# Shaping an antibody against a colicin-like immunity protein

The target, a self-protective colicin-like immunity protein from Sporolactobacillaceae: MAQMFDDHTLDYLMESLSNWIDDDVKAVSLYRQLVAGHYPDEKAFVESLSEEEQLYLNGILTKEMDYAKTGQDDVRLTQLNEVYERLF

The starting antibody Fv: VH: QVQLVQSGAEVKKPGSSVKVSCKASGGTFSDSVIHWVRQAPGQGLEWMGIIGIKYGDIYYNQRFKGRVTITADESTSTAYMELSSLRSEDTAVYYCARSEGEKSIRGPLAVWGQGTLVTVSS VL: DIVMTQTPLSLSVTPGQPASISCRSSQSLLFGNGKTYLHWYLQKPGQSPQLLIYEVSNRASGVPDRFSGSGSGTDFTLKISRVEAEDVGVYYCMQGRKGPLTFGQGTKLEIK

In silico complex, binder last:
């Protein structure tokens, strides 16, 4: 029973980022910020990011949302879209 | 004194591709974001996409999905935009642009290249 | 996409008189860092666009103080206190809040 955030959207984001941390130091950096920052929602997280981080995360979410769409995971797609809509 | 100098005008056939270059001088290229904007004759400005130079992260305007490729070569301080499967409606002046300082994915676009006319005709 | 709507699309002004251009966005341009990402450009005949005003109200380097910007949220205005012959061209607003970045349709300013 480990709900790390008040907003389940950030749990989906954290899971998505975890798919990239073995391959990319930028993903590690974002993942660590998300876990450590105790953000109340996706708006707060996105607004804490630098422009470079926002652009990078936009690229990650595009791929992860395509994955969710292909897998017909409508809940995951909807949750990730909440973050995507607040990005660049 | 950041300056952006673009490659020269091109005349292309429908179905072909064009690659426009944008060479930066002055300021720091590695910490910049290069935007691409086009303008068809007598029409307004249309934003095409960006590349963040330091890490190569890119955002494309979905209107150009699958047809535009934006790249950069940090060693030559040059950004490139390639548009494929050209149509007559792609006839336009293509601009590169950036902020005056570091990165600015959100603008303002303080520095503009001189523009590159691409004419697509049969 | 955020739609940017400029009014009027054409403006004819007697030299020395004021001019005002409106720009409205379909969504708020305020970002969480406190900045409002609305910029104004002038494209003089035969030239590349040039930055006039950034982030609503800040004049770019070299821009005369007869140009001013104001507004918030979704409603923005560019004013020229006294129009001069060199002000002829097309004025564009642009939003930087959300990709794809979008421009207004342009307002052509002429001297009558």
């Amino acid at each position: 029973m480990a709900q790390m955030f008040d907003d389940h959207t950030l749990d989906y984001l954290m899971e998505s980022l975890s798919n990239w941390i073995d391959d990319d130091v930028k993903a590690v950096s974002l993942y660590r910020q998300l876990v450590a920052g105790h953000y109340p929602d996706e708006k707060a997280f996105v607004e804490s990011l630098s422009e470079e981080e926002q652009l990078y995360l936009n690229g990650i979410l595009t791929k992860e949302m395509d994955y969710a769409k292909t897998g017909q995971d409508d809940v995951r797609l909807t949750q990730l879209n909440e973050v995507y809509e607040r990005l660049f | 004194q950041v300056q952006l100098v673009q490659s020269g005008a091109e005349v292309k056939k429908p179905g072909s591709s064009v690659k426009v270059s944008c060479k930066a001088s002055g300021g720091t290229f590695s910490d910049s974001v290069i935007h691409w904007v086009r303008q068809a004759p007598g029409q307004g400005l249309e934003w095409m996409g960006i590349i963040g130079i330091k890490y190569g992260d890119i955002y494309y305007n979905q209107r150009f999905k699958g047809r535009v490729t934006i790249t950069a070569d940090e060693s030559t301080s040059t950004a490139y935009m390639e548009l494929s499967s050209l149509r007559s409606e792609d006839t336009a002046v293509y601009y590169c642009a950036r902020s005056e300082g570091e990165k600015s994915i959100r603008g303002p676009l303080a520095v503009w290249g001189q523009g590159t006319l691409v004419t697509v005709s049969s | 996409d955020i739609v940017m709507t400029q009014t009027p699309l054409s403006l004819s002004v007697t030299p020395g008189q004021p001019a005002s251009i409106s720009c409205r966005s379909s969504q708020s341009l305020l970002f969480g860092n406190g900045k409002t990402y609305l910029h104004w450009y002038l494209q003089k005949p035969g030239q590349s666009p040039q930055l006039l005003i950034y982030e609503v109200s800040n004049r770019a380097s070299g821009v005369p103080d007869r140009f001013s910007g104001s507004g918030s949220g979704t409603d923005f205005t560019l004013k020229i206190s006294r129009v001069e012959a060199e002000d002829v061209g097309v004025y564009y607003c642009m939003q930087g809040r959300k990709g794809p970045l979008t421009f207004g349709q342009g307002t052509k300013l002429e001297i009558k």

Antibody residues are marked VH or VL and numbered sequentially along each chain; unmarked residues belong to the target. The site is mostly helical, with acidic E51 and E52, polar Q54 and hydrophobic L55 along one stretch. K26 lies nearby, and several antibody side chains gather around the target's last residue, F88.

All structures and binding outcomes here are computational estimates, and none has been measured. Each mutant is compared with the parent, the best design so far.

## 1. VH G52W and VH R106H

VH G52 grazes L55, while VH R106 hydrogen-bonds to Q54 and rests against F88. Do VH G52W and VH R106H weaken or strengthen the predicted grip?

They weaken it greatly, leaving no reliable pose. Crowding by tryptophan or the loss of arginine's contacts could be responsible.

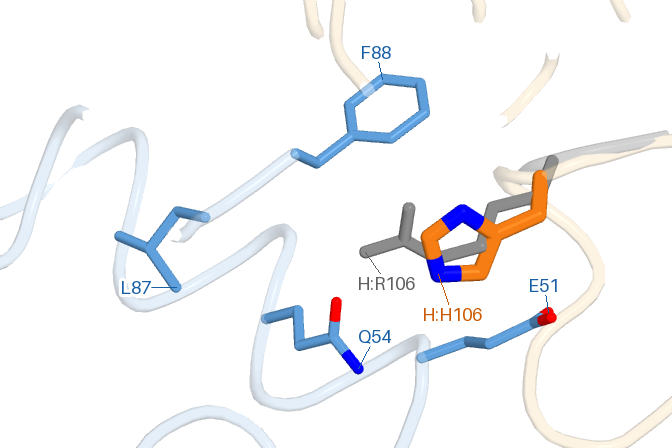
VH R106H overlaid on the parent's pose, with the old side chain gray, the new one orange, and target E51, Q54, L87 and F88 blue. Throughout, dashed lines are the polar contacts of just the one model drawn; only those that persist from model to model count as bonds in the text.

## 2. VH R106Y and VL Y37F

VH R106 spans Q54 and F88, and VL Y37 just reaches E51. Which way does predicted affinity move with VH R106Y and VL Y37F?

Sharply downward, with no dependable placement of the antibody. Tyrosine may be a poor substitute for flexible, charged arginine, though the lost VL hydroxyl could also matter.

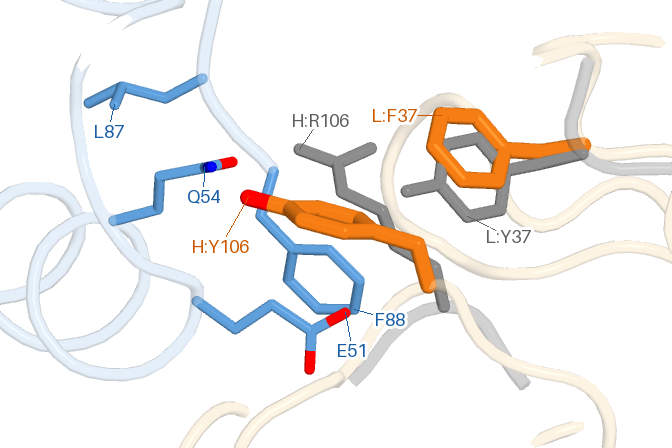
VH R106Y and VL Y37F overlaid on the parent's pose near E51, Q54 and F88.

## 3. VH R106N and VL R97W

VH R106N shortens the side chain meeting Q54 and F88, while VL R97W replaces one that brushes R86 and L87. Is the modelled effect enhancing, neutral or detrimental?

Strongly detrimental, and the pose is again uncertain. Every mutant so far removes VH R106, suggesting that it matters, although none changes it alone.

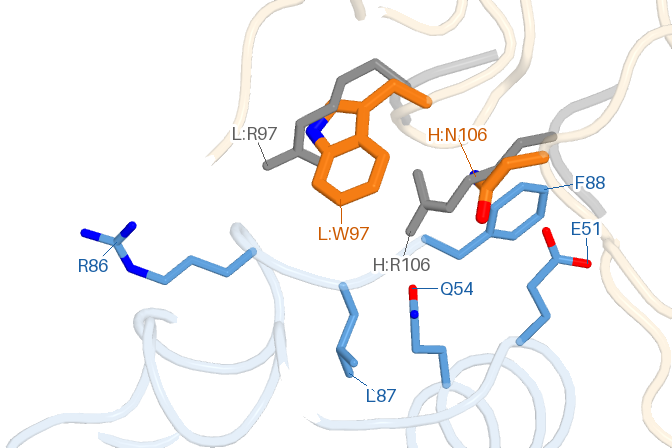
VH R106N and VL R97W overlaid on the parent's pose near Q54, R86, L87 and F88.

## 4. VH I58T

VH I58, in CDR-H2, makes only glancing contact with L55. Does VH I58T loosen or tighten the predicted grip?

Neither, so the starting design remains the parent. Threonine skims L55 too, and probably neither side chain contributes much.

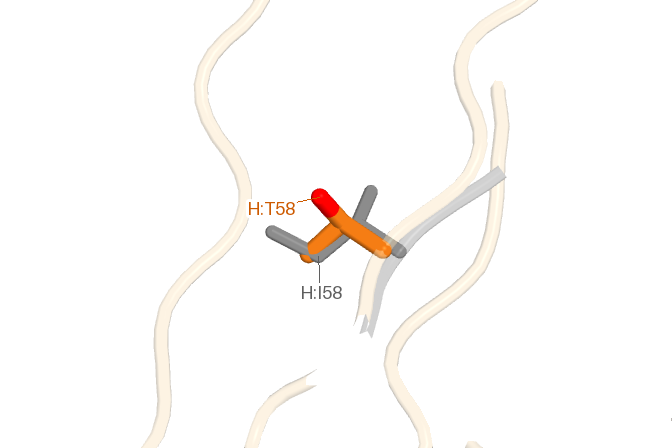
VH I58T, with no target residue near enough to draw.

## 5. VH Y59F

VH Y59 lies against N58 and F88. Where does computed affinity go with VH Y59F?

It stays about level, and the replacement is not kept. Phenylalanine preserves both contacts, so the hydroxyl appears dispensable in this parent.

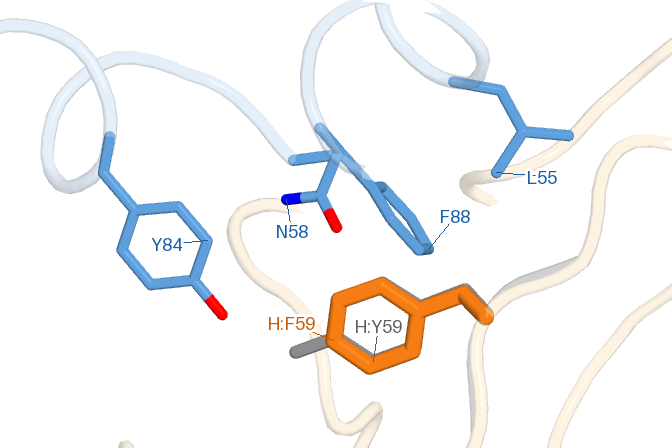
VH Y59F beside L55, N58, Y84 and F88.

## 6. VH D57S

VH D57, in CDR-H2, forms a salt bridge with K26 and leans on L55 and Y56. Would you class VH D57S as enhancing, neutral or detrimental to predicted affinity?

Enhancing, and this mutant becomes the parent. Serine retains only the L55 contact. A small neutral group may suit a spot beside hydrophobic L55 and acidic E52, where a negative charge could cost more than its salt bridge repays.

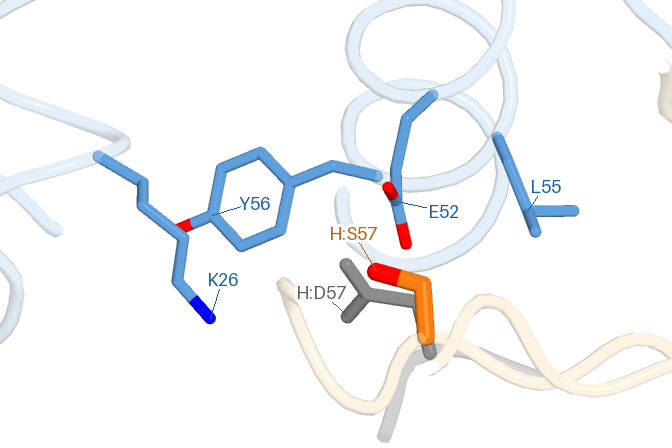
VH D57S among K26, E52, L55 and Y56.

## 7. VH I58T and VH I105P

VH I58 grazes L55. VH I105, in CDR-H3, nestles against E51 and F88, and its backbone hydrogen-bonds to E51. Do VH I58T and VH I105P weaken or strengthen the modelled grip?

They weaken it. Threonine makes no lasting contact, and proline keeps the packing but loses the hydrogen bond. Proline, which lacks a backbone NH, is the likelier cause, since VH I58T alone changes little.

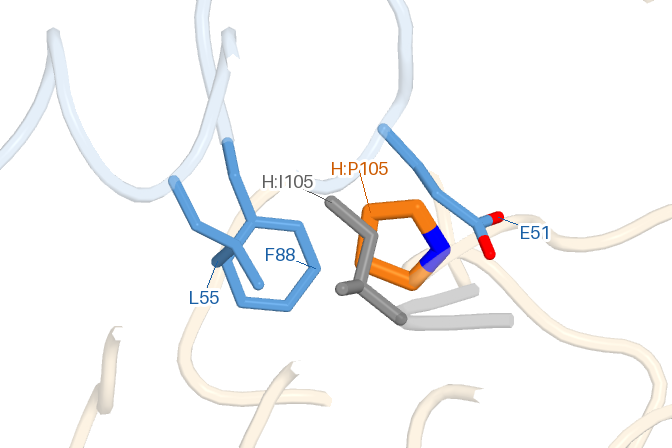
VH I105P with E51, L55 and F88.

## 8. VH G52S and VH K103S

VH G52 lightly touches E52 and L55, and VH K103 forms a salt bridge with E52. In which direction do VH G52S and VH K103S move predicted affinity?

Essentially nowhere, so the parent stays. Both serines hydrogen-bond to E52, and VH S104 gains a bond to E51, perhaps offsetting the lost salt bridge.

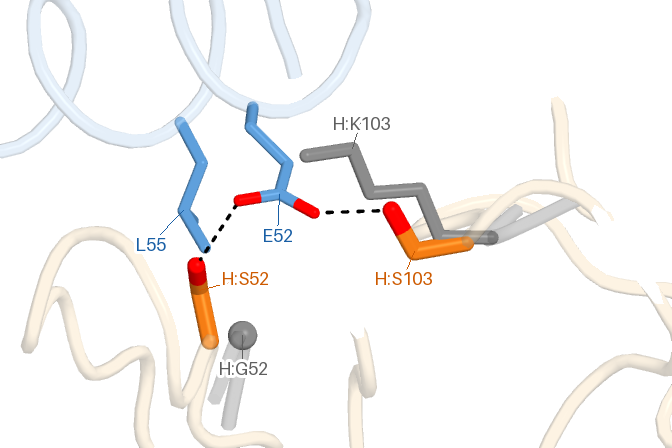
VH G52S and VH K103S near E52 and L55.

## 9. VH I105K and VL R97I

VH I105 contacts F88 and bonds through its backbone to E51, while VL R97 skims L87. Are VH I105K and VL R97I predicted to help, do nothing or harm?

To harm, severely, and no trustworthy pose emerges. Despite nearby acidic E51, lysine may bury its charge against F88. The VL replacement could share the blame.

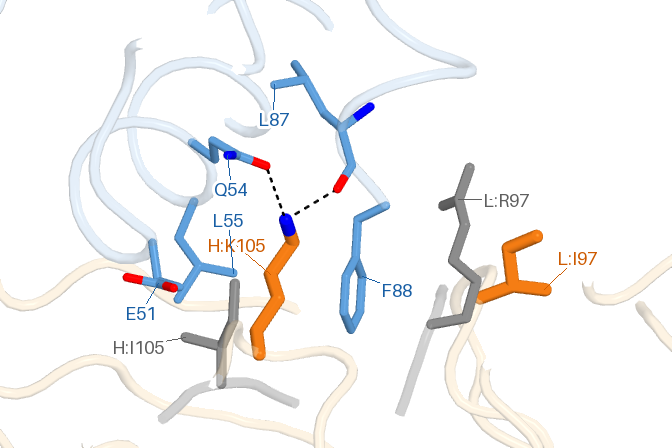
VH I105K and VL R97I with E51, L55, L87 and F88.

## 10. VH Y59S and VL K98R

VH Y59 rests on N58 and F88, while VL K98 lies against E85 and hydrogen-bonds to its backbone. Do VH Y59S and VL K98R weaken or strengthen the expected grip?

Neither, and the parent is retained. Serine keeps the F88 contact and arginine the backbone bond. New hydrogen bonds from the VH K54 backbone to E52 and from VH Y55 to E53 may compensate for lost packing.

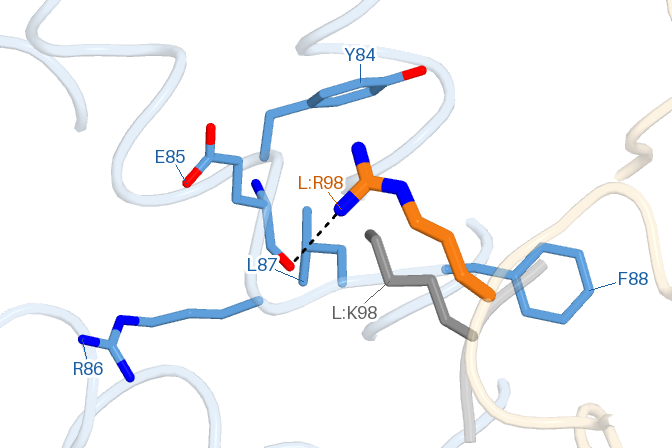
VL K98R alongside target residues Y84 through F88.

## 11. VL F31Y

In this parent, VL F31 of CDR-L1 only brushes Q54 and R86. Which way does modelled affinity move with VL F31Y?

Upward, and the replacement is carried forward. Tyrosine hydrogen-bonds to Q54 and the backbone of R86. Its added hydroxyl probably turns a loosely placed ring into a polar anchor.

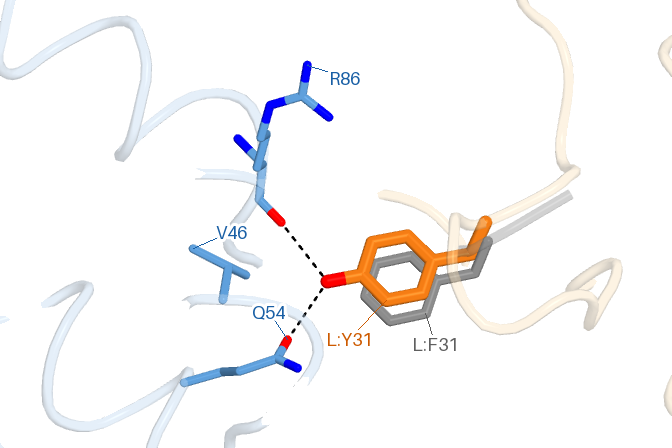
VL F31Y near V46, Q54 and R86.

## 12. VH I58T and VH I105P

VH I58 still grazes L55, and VH I105 still has its F88 contact and backbone bond to E51. How would you classify the predicted effect of VH I58T and VH I105P in the new parent?

Strongly detrimental. Threonine loses contact and proline again forfeits the E51 bond. A new bond from VL K98 to the L87 backbone apparently cannot make up for it.

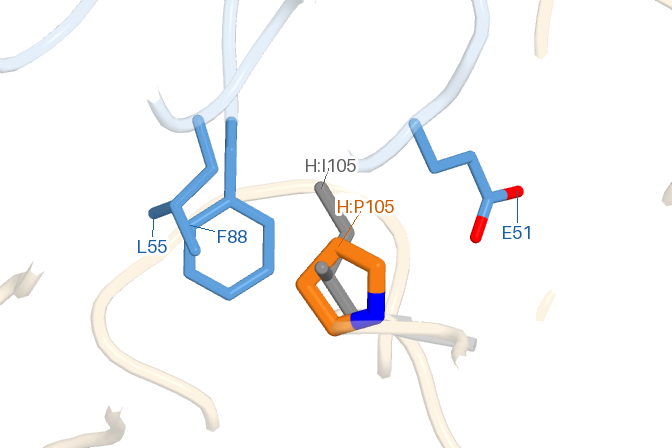
VH I105P beside E51, L55 and F88.

## 13. VH R106Q and VH L109F

VH R106 bonds to Q54 and lies on F88, whereas VH L109 has no persistent target contact. Do VH R106Q and VH L109F loosen or tighten the computed grip?

They loosen it greatly. Glutamine merely brushes E51, phenylalanine stays off the target, and the pose shifts, rearranging contacts around E52 and L55. Losing arginine is again the likely cause, though phenylalanine might disturb the loop.

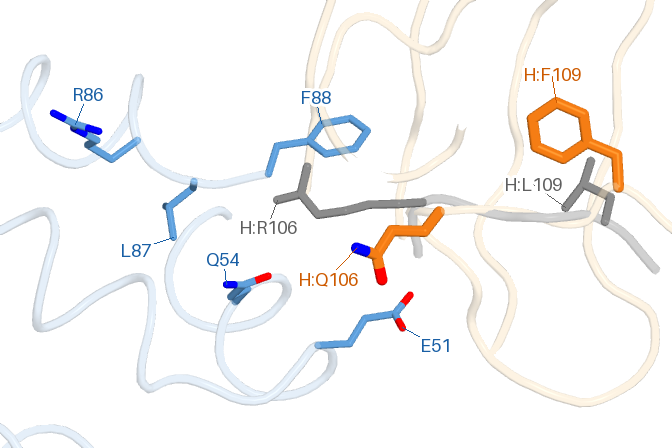
VH R106Q and VH L109F with E51, Q54 and F88.

## 14. VH S104T and VL G99A

VH S104 hardly reaches E51, and VL G99, in CDR-L3, hardly reaches F88. Where do VH S104T and VL G99A take predicted affinity?

Upward, and both join the parent. Threonine still only grazes E51, but alanine presses against F88, and their backbones hydrogen-bond. The pose shifts: VH V33 takes over from VH I50 at L55, VH K54 forms a salt bridge with E52, and VH W47 leaves F88. Alanine's contacts offer a plausible explanation, but neither replacement is tested alone.

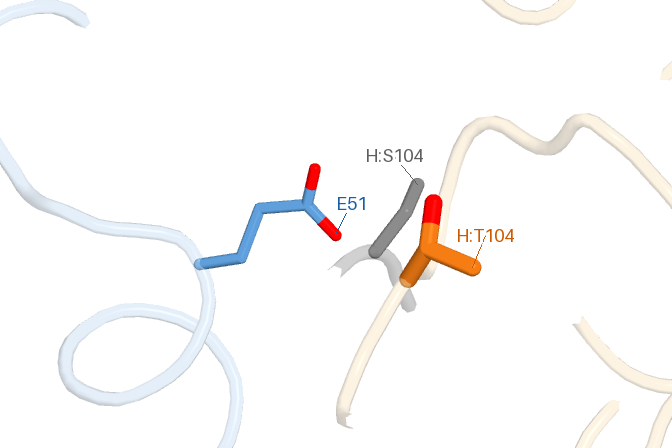
VH S104T next to E51.

## 15. VH S57D and VH I105L

VH S57 now hydrogen-bonds to the L55 backbone and touches L55 and N58. VH I105 sits against E51, L55 and F88. Are VH S57D and VH I105L enhancing, neutral or detrimental to modelled affinity?

Strongly detrimental. Leucine preserves isoleucine's contacts. Aspartate regains the K26 salt bridge but loses the L55 bond and approaches E52, while the pose shifts and VH K54 loses its salt bridge. Charge repulsion would fit mutant 6, although leucine's shape may contribute.

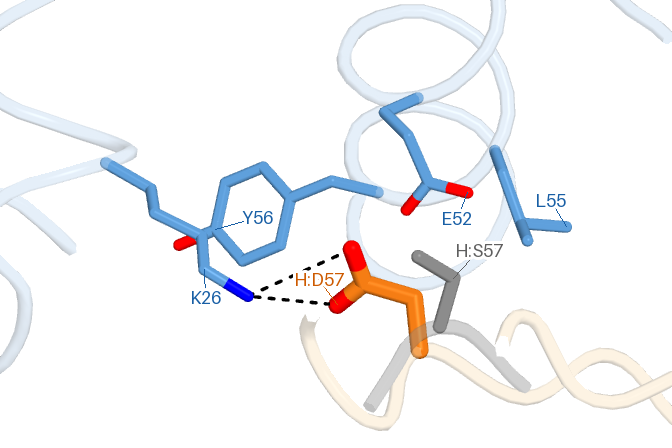
VH S57D near K26, E52, L55 and Y56, with the parent overlaid on the mutant's pose.

## 16. VH S57Q

VH S57Q replaces the same serine, beside L55 and N58, with a longer neutral side chain. Does it weaken or strengthen the predicted grip?

It weakens it greatly. Glutamine touches L55 and Y56 but lacks serine's hydrogen bond, and VH I58 loses its backbone bonds to N58 and Y84. Size therefore seems to matter as well as charge, with serine letting this loop sit close.

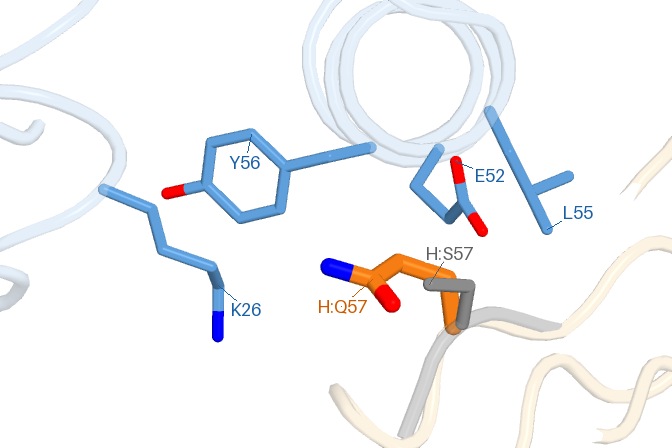
VH S57Q near K26, E52, L55 and Y56, with the parent overlaid on the mutant's pose.

## 17. VL A99I

VL A99 meets F88 through packing and a backbone hydrogen bond. Which direction does computed affinity take with VL A99I?

Steeply downward. Isoleucine still touches F88, but the bond disappears, VH I50 leaves F88, and VH Y59 releases E85. The branched side chain probably wedges the surfaces apart.

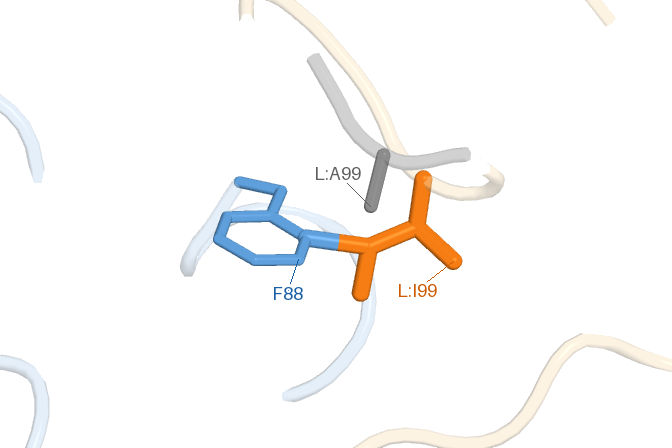
VL A99I beside F88.

## 18. VH I58Y and VH K103R

The VH I58 backbone bonds to N58 and Y84, while VH K103 forms a salt bridge with E52 and rests on L55. Would you call the predicted effect of VH I58Y and VH K103R enhancing, neutral or detrimental?

Enhancing, and both are kept. Those contacts survive, and tyrosine also reaches T62. The extra packing may help, as may arginine's broader charged group, but their contributions cannot be separated.

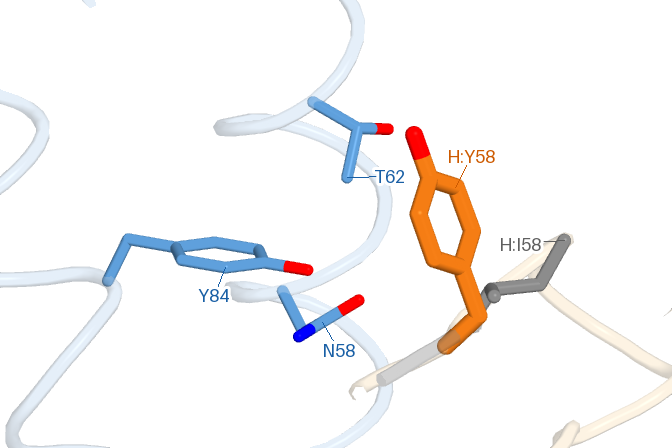
VH I58Y with N58, T62 and Y84.

## What this target wants

The best design overall is mutant 18: VH: QVQLVQSGAEVKKPGSSVKVSCKASGGTFSDSVIHWVRQAPGQGLEWMGIIGIKYGSYYYNQRFKGRVTITADESTSTAYMELSSLRSEDTAVYYCARSEGERTIRGPLAVWGQGTLVTVSS VL: DIVMTQTPLSLSVTPGQPASISCRSSQSLLYGNGKTYLHWYLQKPGQSPQLLIYEVSNRASGVPDRFSGSGSGTDFTLKISRVEAEDVGVYYCMQGRKAPLTFGQGTKLEIK

It carries VH D57S, VH I58Y, VH K103R, VH S104T, VL F31Y and VL G99A. Its interface is confidently modelled, and its predicted binding is far better than the starting design's.

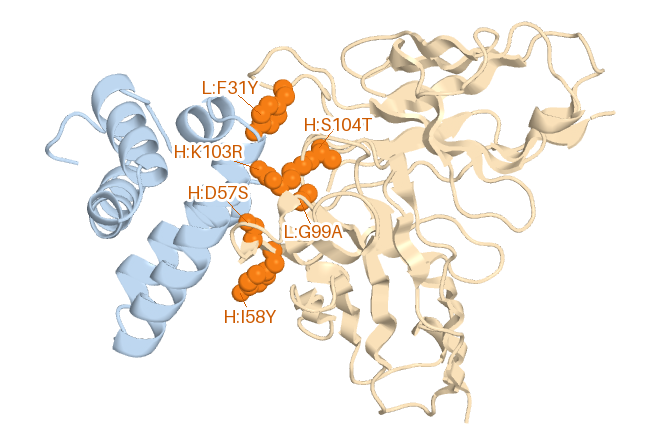
The final complex, with the target pale blue, the antibody pale orange and side chains that differ from the start as orange spheres.

The predictions favor a CDR-H3 anchored by arginine at VH 106, which bonds to Q54 and the backbone of L87 and F88. Beside it, they favor isoleucine at VH 105, offering hydrophobic packing to L55 and F88 and a backbone bond to E51. Every mutant altering either position fares worse, though each also carries another replacement. A positive side chain at VH 103 complements E52, although serines at VH 52 and VH 103 together do about as well in an earlier parent.

Around this core, the models prefer small residues where backbones approach: serine at VH 57 and alanine at VL 99. Tyrosine suits VL 31, where it bonds to Q54, and may help at VH 58 by reaching T62. VH 59 tolerates change in the earlier parents.

The predictions argue against proline or lysine at VH 105, aspartate or glutamine at VH 57, and a bulky side chain at VL 99. They favor a close fit and intact backbone hydrogen bonds over a salt bridge to K26.